# Sequence edits to a minibinder against a bacterial response regulator domain

The target was a response regulatory domain-containing protein from Bacteria, and the sequence used may be one domain of a longer protein. Domains of this family typically act as signalling switches controlled by phosphorylation of an aspartate.

Target sequence: MPGGRLVSGGGAGGAGGAGGGGAGTAHPAATVLVVDDEAPLRRVLERALTREGFRVLSAASAEAAYELLGTEQPDAILLDIHLPTMSGLSLYLAVLARWPALTGRIAIVTGDAEAEEVSAWLARNPCPLIRKPFDLRQITAWIASVLRWRGEQAGNG

The binder was a minibinder of 85 residues, and each round of edits was made on the best design to that point, called here the parent sequence.

Starting binder sequence: PSLEELKEIIIERSKEYIEQIQKEGLYKMMDRKHRIKFLRKIVEDFIVQQAAELAGEKFGGDKEKFKEYVKEIFEKMKKVIDRVA

This is the structural model for those sequences.
């Protein structure tokens, strides 16, 4: 679900889901950026999202992610709260300072230990949150909702 | 301590926080206009957190006076941000 400021009430849709392809004009695959310094998790997500038909970019640090965003335009970002040298929350704010169109298209990924520490921050910075451990269906449902919301913003998708 | 004394503490802590941020590789990658937007947001969040922890009880739940207190501190910090970014 893209950020809490959306008036659509957006439920998960089938924009990136199974069985949606093939109707109408060909579209480029949606691109997802995964930012996480844990290589095994990054690889699991990359493989799983690729099977779902997404183009997947990955970054192991805030600096690598910021550099990629200078040349790539992902449709959705999964951003781990823990990154080398700085918090993923700081990266979130740096990204939106430069690319405000990404509002609602970045989900913060956090573990149980951090969830309460981020709650006050989320009150000031409403954004999608995905808790670890997560189910791949939760992630793909969120991405589908982002793609459907993006289609509505563009007028006809 | 008085609200004015706490304000000065929050200002000094905010300056120290900015100095730590400026050492980060990510910050060094940003150009000036994005640094200003970034610092304004992250420092405002810091001020809200500090004011709530240090002075929150002094407002007795009056959200508007709390917001005014935070705004006053943030306006001073905007000048600092414009200078150091």
């Amino acid at each position: 679900m893209p950020g809490g400021r959306l008036v659509s009430g957006g439920g998960a849709g089938g924009a990136g889901g199974a069985g949606g392809g093939g109707a109408g004009t060909a579209h480029p695959a949606a691109t997802v950026l995964v930012v996480d310094d844990e290589a095994p998790l990054r690889r699991v997500l990359e493989r799983a999202l690729t099977r779902e038909g997404f183009r997947v970019l990955s970054a192991a640090s805030a600096e690598a992610a910021y550099e990629l965003l200078g040349t790539e335009q992902p449709d959705a970002i999964l951003l781990d709260i823990h990154l080398p040298t700085m918090s993923g929350l700081s990266l979130y704010l740096a990204v939106l300072a430069r690319w405000p169109a990404l509002t609602g298209r970045i989900a913060i990924v956090t573990g149980d230990a951090e969830a309460e520490e981020v709650s006050a921050w989320l009150a000031r910075n409403p954004c999608p949150l995905i808790r670890k451990p997560f189910d791949l269906r939760q992630i793909t449902a969120w991405i589908a909702s982002v793609l459907r919301w993006r289609g509505e913003q563009a007028g006809n998708g | 301590p008085s609200l004015e004394e706490l304000k000065e503490i929050i200002i000094e802590r905010s300056k120290e926080y900015i100095e730590q941020i400026q050492k980060e590789g990510l910050y060094k990658m940003m150009d000036r206009k994005h640094r200003i937007k970034f610092l304004r947001k992250i420092v405002e969040d810091f001020i809200v957190q500090q004011a709530a922890e240090l002075a929150g009880e002094k407002f007795g739940g009056d959200k508007e006076k709390f917001k005014e207190y935070v705004k006053e501190i943030f306006e001073k910090m905007k000048k600092v941000i414009d200078r150091v970014a």

The site on the target was formed mostly by helices. One part held A62, E63, Y66 and E67, with T85 and M86 in a nearby loop; another held S90, L91, L93, A94, A97 and R98; the last held W121, R124 and the loop residue N125. The surface was therefore largely nonpolar in the middle, with acidic side chains at E63 and E67 and basic ones at R98 and R124.

In the starting model, the binder met this surface with helix 2, the loop after it and helix 3. L26, M29 and M30 covered the region around Y66, F38 and I42 lay against the L93 region, and D45 and V48 sat by R124. The structures and the effects described below were all computed; none has been tested at the bench.

## 1. L to T at position 26

L26, in helix 2 of the binder, packed against Y66, M86, L91 and A94 of the target. The edit put a smaller, partly polar side chain there. According to the structural model, L to T at position 26 decreased binding to the target, and the parent sequence was kept. T26 still touched Y66 and M86 but no longer reached L91 or A94, while the neighbouring E24 gained contact with M86. The likely reason is the loss of nonpolar bulk.

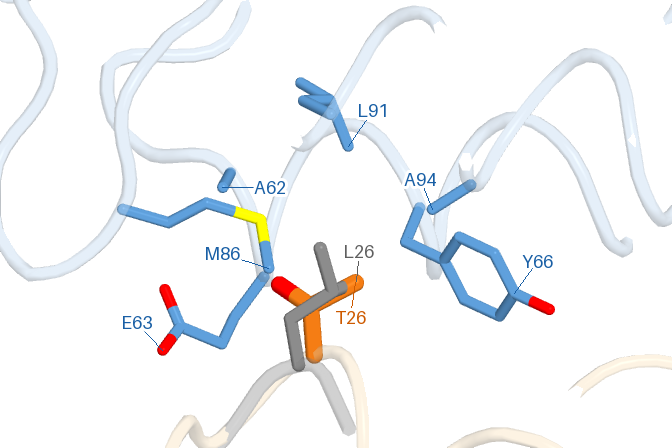
Close-up of L to T at position 26, with the old side chain in gray, the new one in orange and target residues including Y66, M86, L91 and A94 in blue. In every panel, a dashed line is a polar contact in that particular model; the text counts only contacts that most of the models share.

## 2. E to R at position 24 and L to D at position 26

This round paired a charge reversal with a charged replacement for the leucine. E24, in the loop before helix 2, made only slight contact with T85 and M86; L26 packed against Y66, M86, L91 and A94. Once both edits were introduced, the binder was predicted to become a much weaker binder, and the parent sequence stayed in place. The model placed neither new side chain with confidence, so no new contacts can be described. A charged aspartate would probably suit that nonpolar surface badly, but the pair does not show how much each edit contributed.

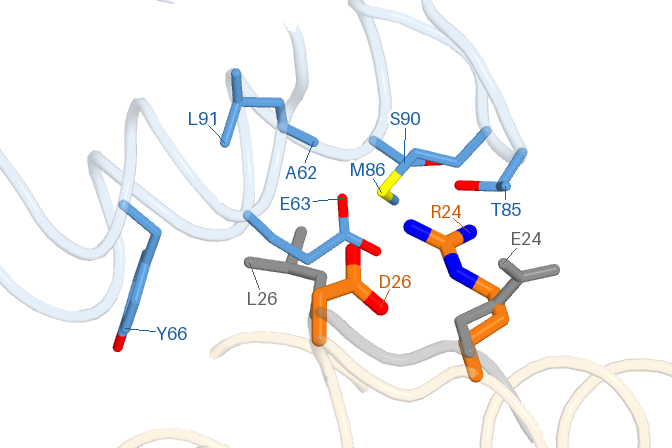
Close-up of E to R at position 24 and L to D at position 26, laid onto the earlier design's pose, with T85, M86, Y66 and L91 among the target residues drawn.

## 3. D to N at position 45 and V to Y at position 48

Both positions lie in helix 3 of the binder. D45 formed a salt bridge with R124 and a hydrogen bond with N125, and V48 packed against R124. With the two edits introduced, the predicted affinity of the binder for the target rose, and the double variant became the new parent sequence. N45 hydrogen-bonded to both R124 and N125, and Y48 packed against R124. Asparagine gave up the charge but kept polar contacts, while tyrosine offered a larger aromatic surface to the arginine. These changes may have helped together; their separate effects are unknown.

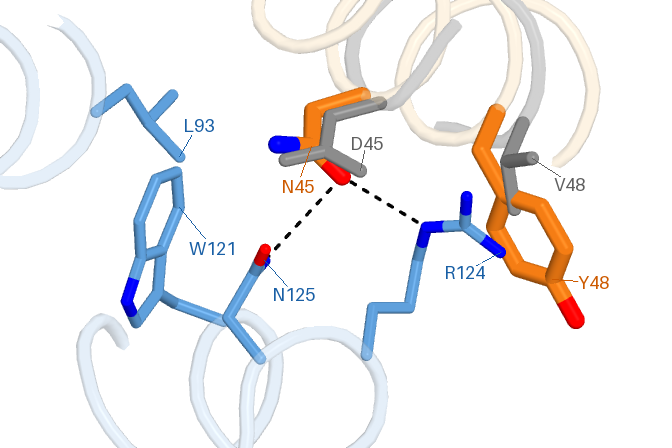
Close-up of D to N at position 45 and V to Y at position 48, with L93, W121, R124 and N125 of the target.

## 4. H to R at position 34 and E to R at position 44

In the new parent sequence, H34 packed against R98 of the target, and E44 formed a salt bridge with R124. Both residues are in helix 3. Adding the two arginines to the binder was expected to make binding much weaker, and the parent sequence was retained. Neither arginine had a reliable modelled position. The edits placed positive charge at positions that had faced target arginines, so repulsion is a plausible cause, though the blame cannot be divided between them.

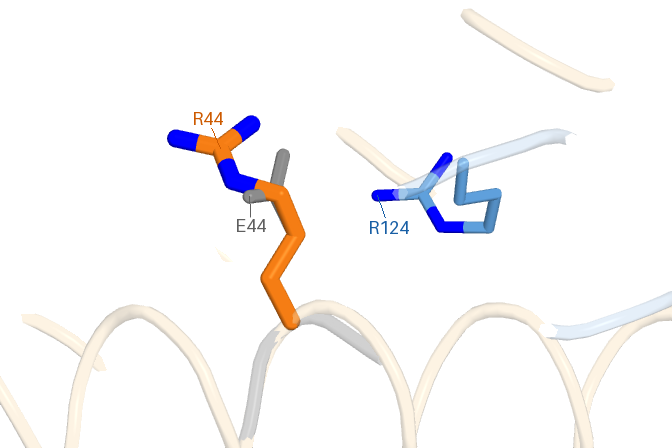
Close-up of E to R at position 44, laid onto the earlier design's pose, with R124 of the target.

## 5. H to Y at position 34

Here position 34 was edited alone, exchanging the histidine that packed against R98 for a larger aromatic residue. According to the structural model, H to Y at position 34 decreased binding to the target, so the parent sequence did not change. Y34 kept the contact with R98 and added one with A97. The contacts therefore do not explain the loss.

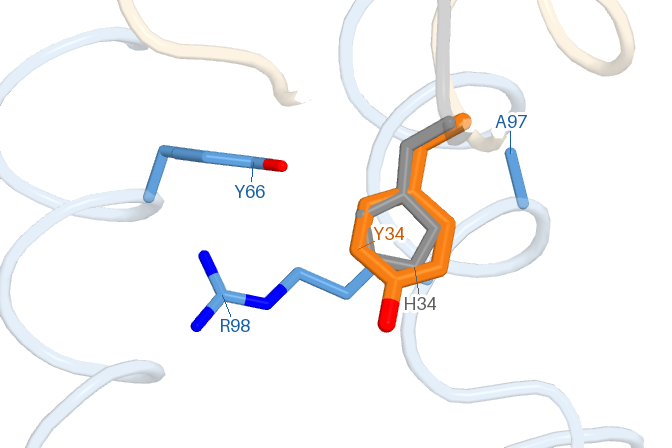
Close-up of H to Y at position 34, with Y66, A97 and R98 of the target.

## 6. G to H at position 25 and K to R at position 41

G25, in helix 2, came only marginally into contact with E63 of the target. K41, in helix 3, packed against L93. Once histidine and arginine were introduced at these positions, the binder was predicted to be neither a tighter nor a weaker binder, and the parent sequence was kept. H25 packed against E63, and R41 held its place on L93 while adding a hydrogen bond to N125. L26, however, lost its contact with A94. The gains and the loss may have offset one another.

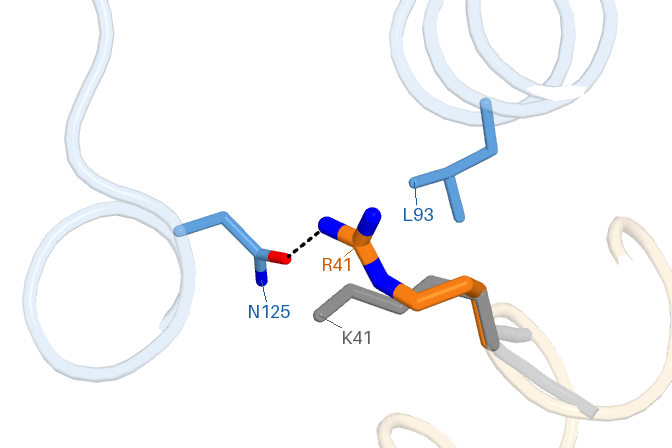
Close-up of K to R at position 41, with L93 and N125 of the target.

## 7. F to L at position 38 and Y to M at position 48

This round replaced two aromatic residues of helix 3 with aliphatic ones. F38 packed against S90, L93 and A94 of the target, and Y48 against R124. With both edits introduced, the predicted affinity of the binder for the target fell sharply, and the parent sequence remained. L38 kept L93 and A94 but not S90, and M48 still packed against R124. Nearby, I42 lost S90, and N45 exchanged its hydrogen bond with R124 for packing. Loss of aromatic surface is a possible cause, but the edits were not separated.

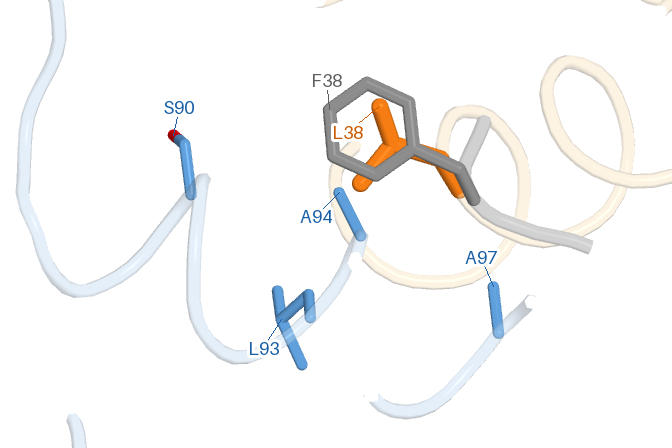
Close-up of F to L at position 38, with S90, L93, A94 and A97 of the target.

## 8. F to Y at position 38

Position 38 was then edited by itself. F38 packed against S90, L93 and A94, and tyrosine preserved the ring while adding a hydroxyl group. Adding this edit to the binder was expected to make binding no different, and the parent sequence was carried forward as it stood. Y38 packed against L93 and A94 without the contact to S90. Retaining an aromatic ring probably preserved most of what the position contributed.

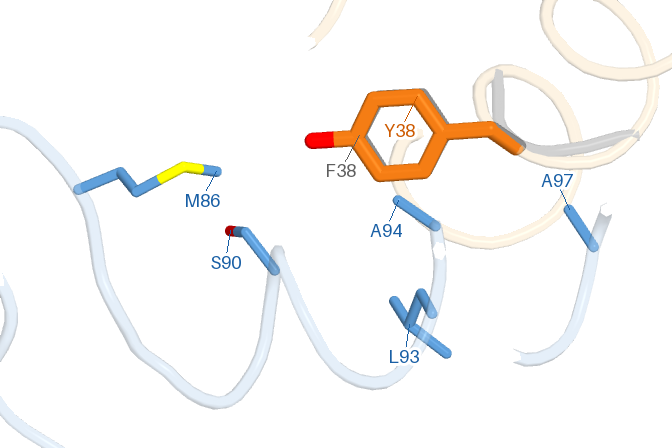
Close-up of F to Y at position 38, with M86, S90, L93, A94 and A97 of the target.

## 9. E to D at position 24 and N to V at position 45

E24 made slight contact with T85 and M86 of the target, while N45 hydrogen-bonded to R124 and N125. The edits shortened the acidic side chain and made position 45 nonpolar. According to the structural model, the pair strongly decreased binding to the target, and the parent sequence was kept. D24 packed against M86 but lay close to E63, which carries the same charge. V45 packed against W121 in place of the hydrogen bonds. Like charge and lost polar contacts could both have contributed, in unknown shares.

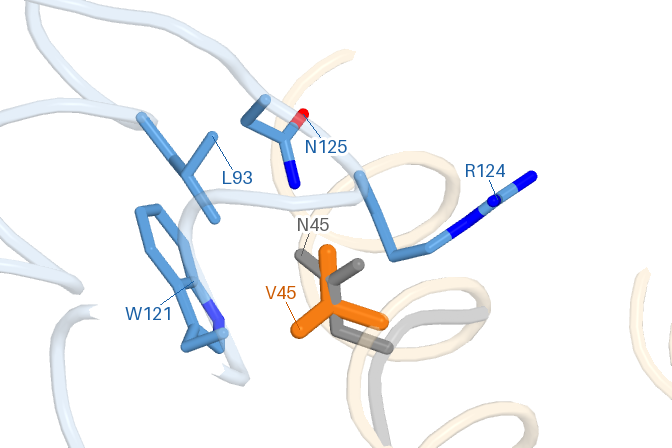
Close-up of N to V at position 45, with L93, W121, R124 and N125 of the target.

## 10. L to P at position 26 and N to F at position 45

L26 packed against Y66, M86, L91 and A94, and N45 hydrogen-bonded to R124 and N125. Once proline and phenylalanine were introduced at these positions, the binder was predicted to become a much weaker binder, and the parent sequence was not replaced. Neither new residue could be placed dependably. Proline tends to disrupt helices, and position 26 lies in helix 2, which offers a likely explanation; phenylalanine also cannot supply the side-chain hydrogen bonds of asparagine. The result belongs to the pair.

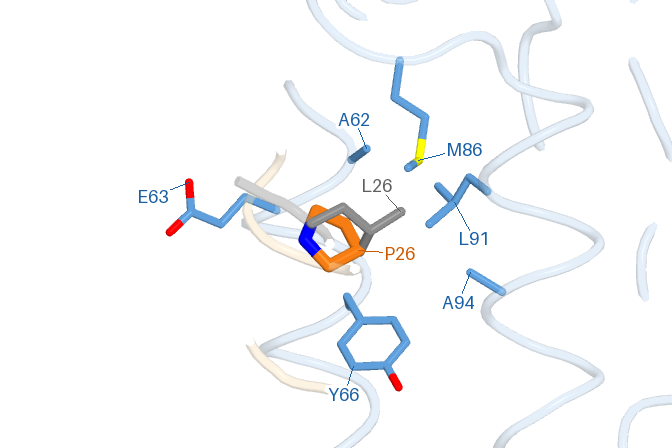
Close-up of L to P at position 26, with A62, E63, Y66, M86, L91 and A94 of the target.

## 11. K to R at position 37

K37, in helix 3, packed against A97 of the target. The edit kept its positive charge. With R introduced at position 37, the predicted affinity of the binder for the target held steady, and the parent sequence stayed the same. R37 still packed against A97 and also hydrogen-bonded to its backbone. The similar charge and character of the two side chains probably account for the small effect, with the added bond bringing no visible benefit.

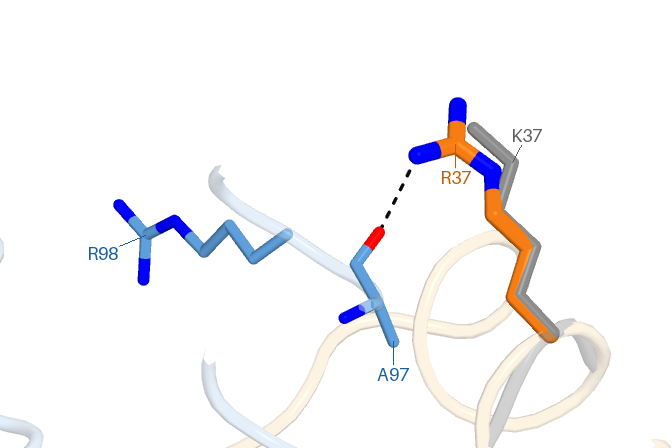
Close-up of K to R at position 37, with A97 and R98 of the target.

## 12. L to I at position 26

This edit exchanged L26, which packed against Y66, M86, L91 and A94, for a nonpolar residue of equal size but different shape. Adding it to the binder was expected to make binding weaker, and the parent sequence was kept. I26 touched A62, Y66 and M86, but not L91 or A94. The branched shape of isoleucine may have suited this surface less well than that of leucine.

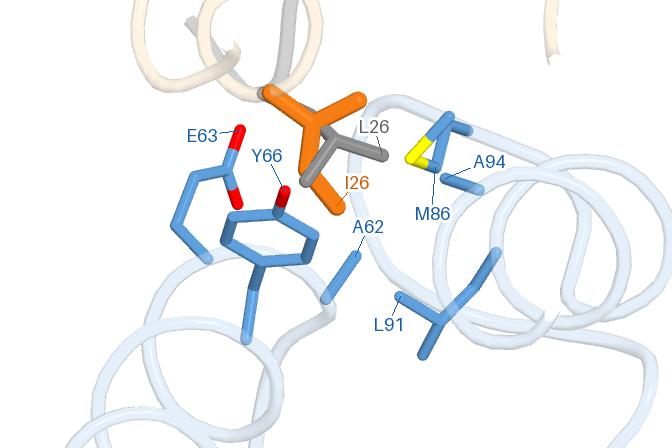
Close-up of L to I at position 26, with A62, E63, Y66, M86, L91 and A94 of the target.

## 13. L to F at position 26

The same leucine, with its contacts to Y66, M86, L91 and A94, was next exchanged for a bulkier aromatic residue. According to the structural model, L to F at position 26 strongly decreased binding to the target, leaving the parent sequence in place. F26 packed against A62, Y66, M86 and A94, and E24 gained a hydrogen bond to T85, but K37 lost its contact with A97. The ring may simply have been too large for the space, although the contacts alone do not account for so large a drop.

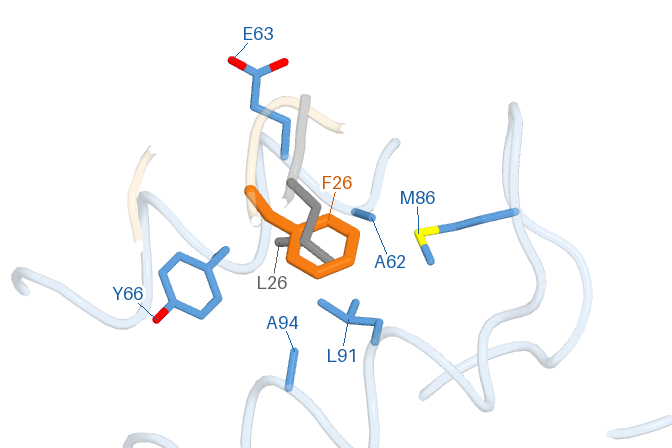
Close-up of L to F at position 26, with A62, E63, Y66, M86, L91 and A94 of the target.

## 14. E to K at position 24

E24 made only slight contact with T85 and M86 of the target. The edit reversed its charge while leaving the rest of the parent sequence untouched. Once K was introduced at position 24, the binder was predicted to become a tighter binder, and this variant became the new parent sequence. K24 hydrogen-bonded to the backbone of T85 and packed against M86. The new contacts of the long, positively charged side chain are the likely source of the gain.

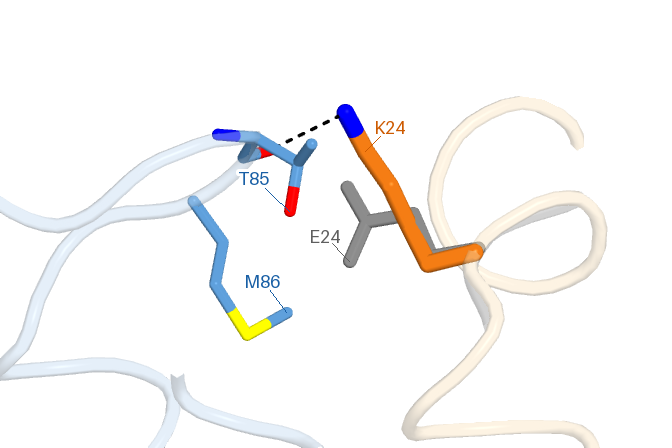
Close-up of E to K at position 24, with T85 and M86 of the target.

## 15. L to I at position 26 and M to D at position 30

In the updated parent sequence, L26 packed against Y66, M86, L91 and A94, and M30, in the loop after helix 2, packed against Y66 and A94. With both edits introduced, the predicted affinity of the binder for the target fell sharply, and the parent sequence was retained. The model offered no trustworthy position for either new side chain. Putting a charged aspartate in place of a nonpolar methionine probably contributed, but the pair leaves its share unresolved.

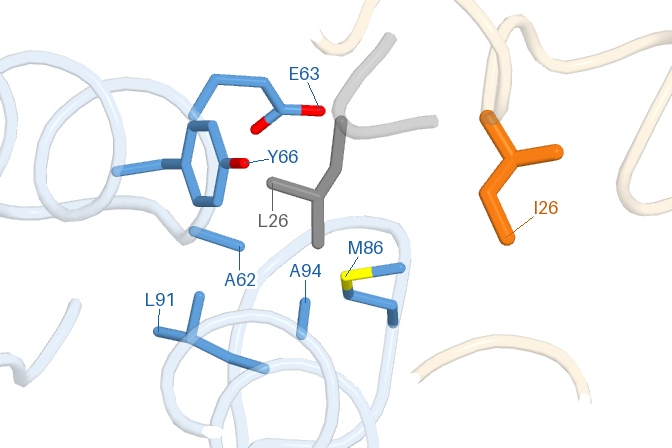
Close-up of L to I at position 26, laid onto the earlier design's pose, with A62, E63, Y66, M86, L91 and A94 of the target.

## 16. I to F at position 42

I42, in helix 3, packed against S90 and L93 of the target. The edit kept the position nonpolar but made it larger and aromatic. Adding it to the binder was expected to make binding much weaker, so the parent sequence stood. F42 touched the same S90 and L93, and H34 gained contact with A97. The contacts give no explanation; the extra bulk may have been poorly accommodated.

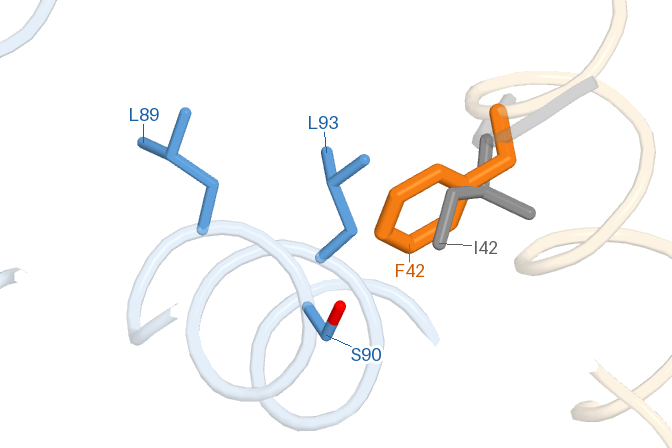
Close-up of I to F at position 42, with L89, S90 and L93 of the target.

## The best design and what the target wants

The best design was the parent sequence from round 14. It carried K24, N45 and Y48, and was predicted to bind better than the starting design.

Final binder sequence: PSLEELKEIIIERSKEYIEQIQKKGLYKMMDRKHRIKFLRKIVENFIYQQAAELAGEKFGGDKEKFKEYVKEIFEKMKKVIDRVA

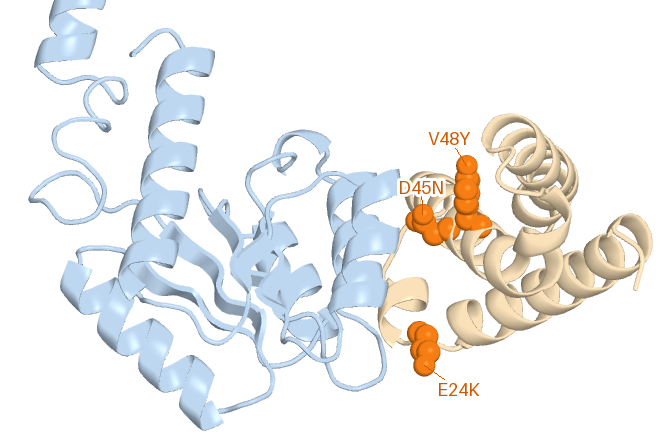
The whole final complex, with the target in pale blue, the binder in pale orange and the side chains that differ from the start as orange spheres.

The predictions favored a nonpolar centre with polar and charged contacts at its edges. Position 26 called for leucine: threonine, isoleucine and phenylalanine were each predicted to be worse there, and aspartate and proline appeared only in pairs that fared badly. M29 and M30 also covered the Y66 region, but M29 was never edited and M30 changed only alongside L26, so their own importance remains open.

In helix 3, position 38 accepted phenylalanine or tyrosine, whereas leucine was tried only together with the loss of Y48. Isoleucine was preferred to phenylalanine at position 42, and histidine to tyrosine at position 34. Position 37 tolerated lysine or arginine. Position 41 probably does too, although its arginine was tested together with an edit at position 25.

At the edges, lysine suited position 24, near T85 and M86. Arginine there was tested only beside the L26 aspartate, so it cannot be ruled out. Near R124, the predictions favored N45 and Y48 as a pair, with E44 supplying a negative charge. Nonpolar replacements at position 45 came only in losing pairs, which advises caution without proof.

For this target, the predictions favor keeping charge out of the surface around Y66, L91 and A94, and avoiding added positive charge opposite R98 and R124. They also warn against assuming that a larger side chain, or a longer list of contacts, will raise the predicted affinity.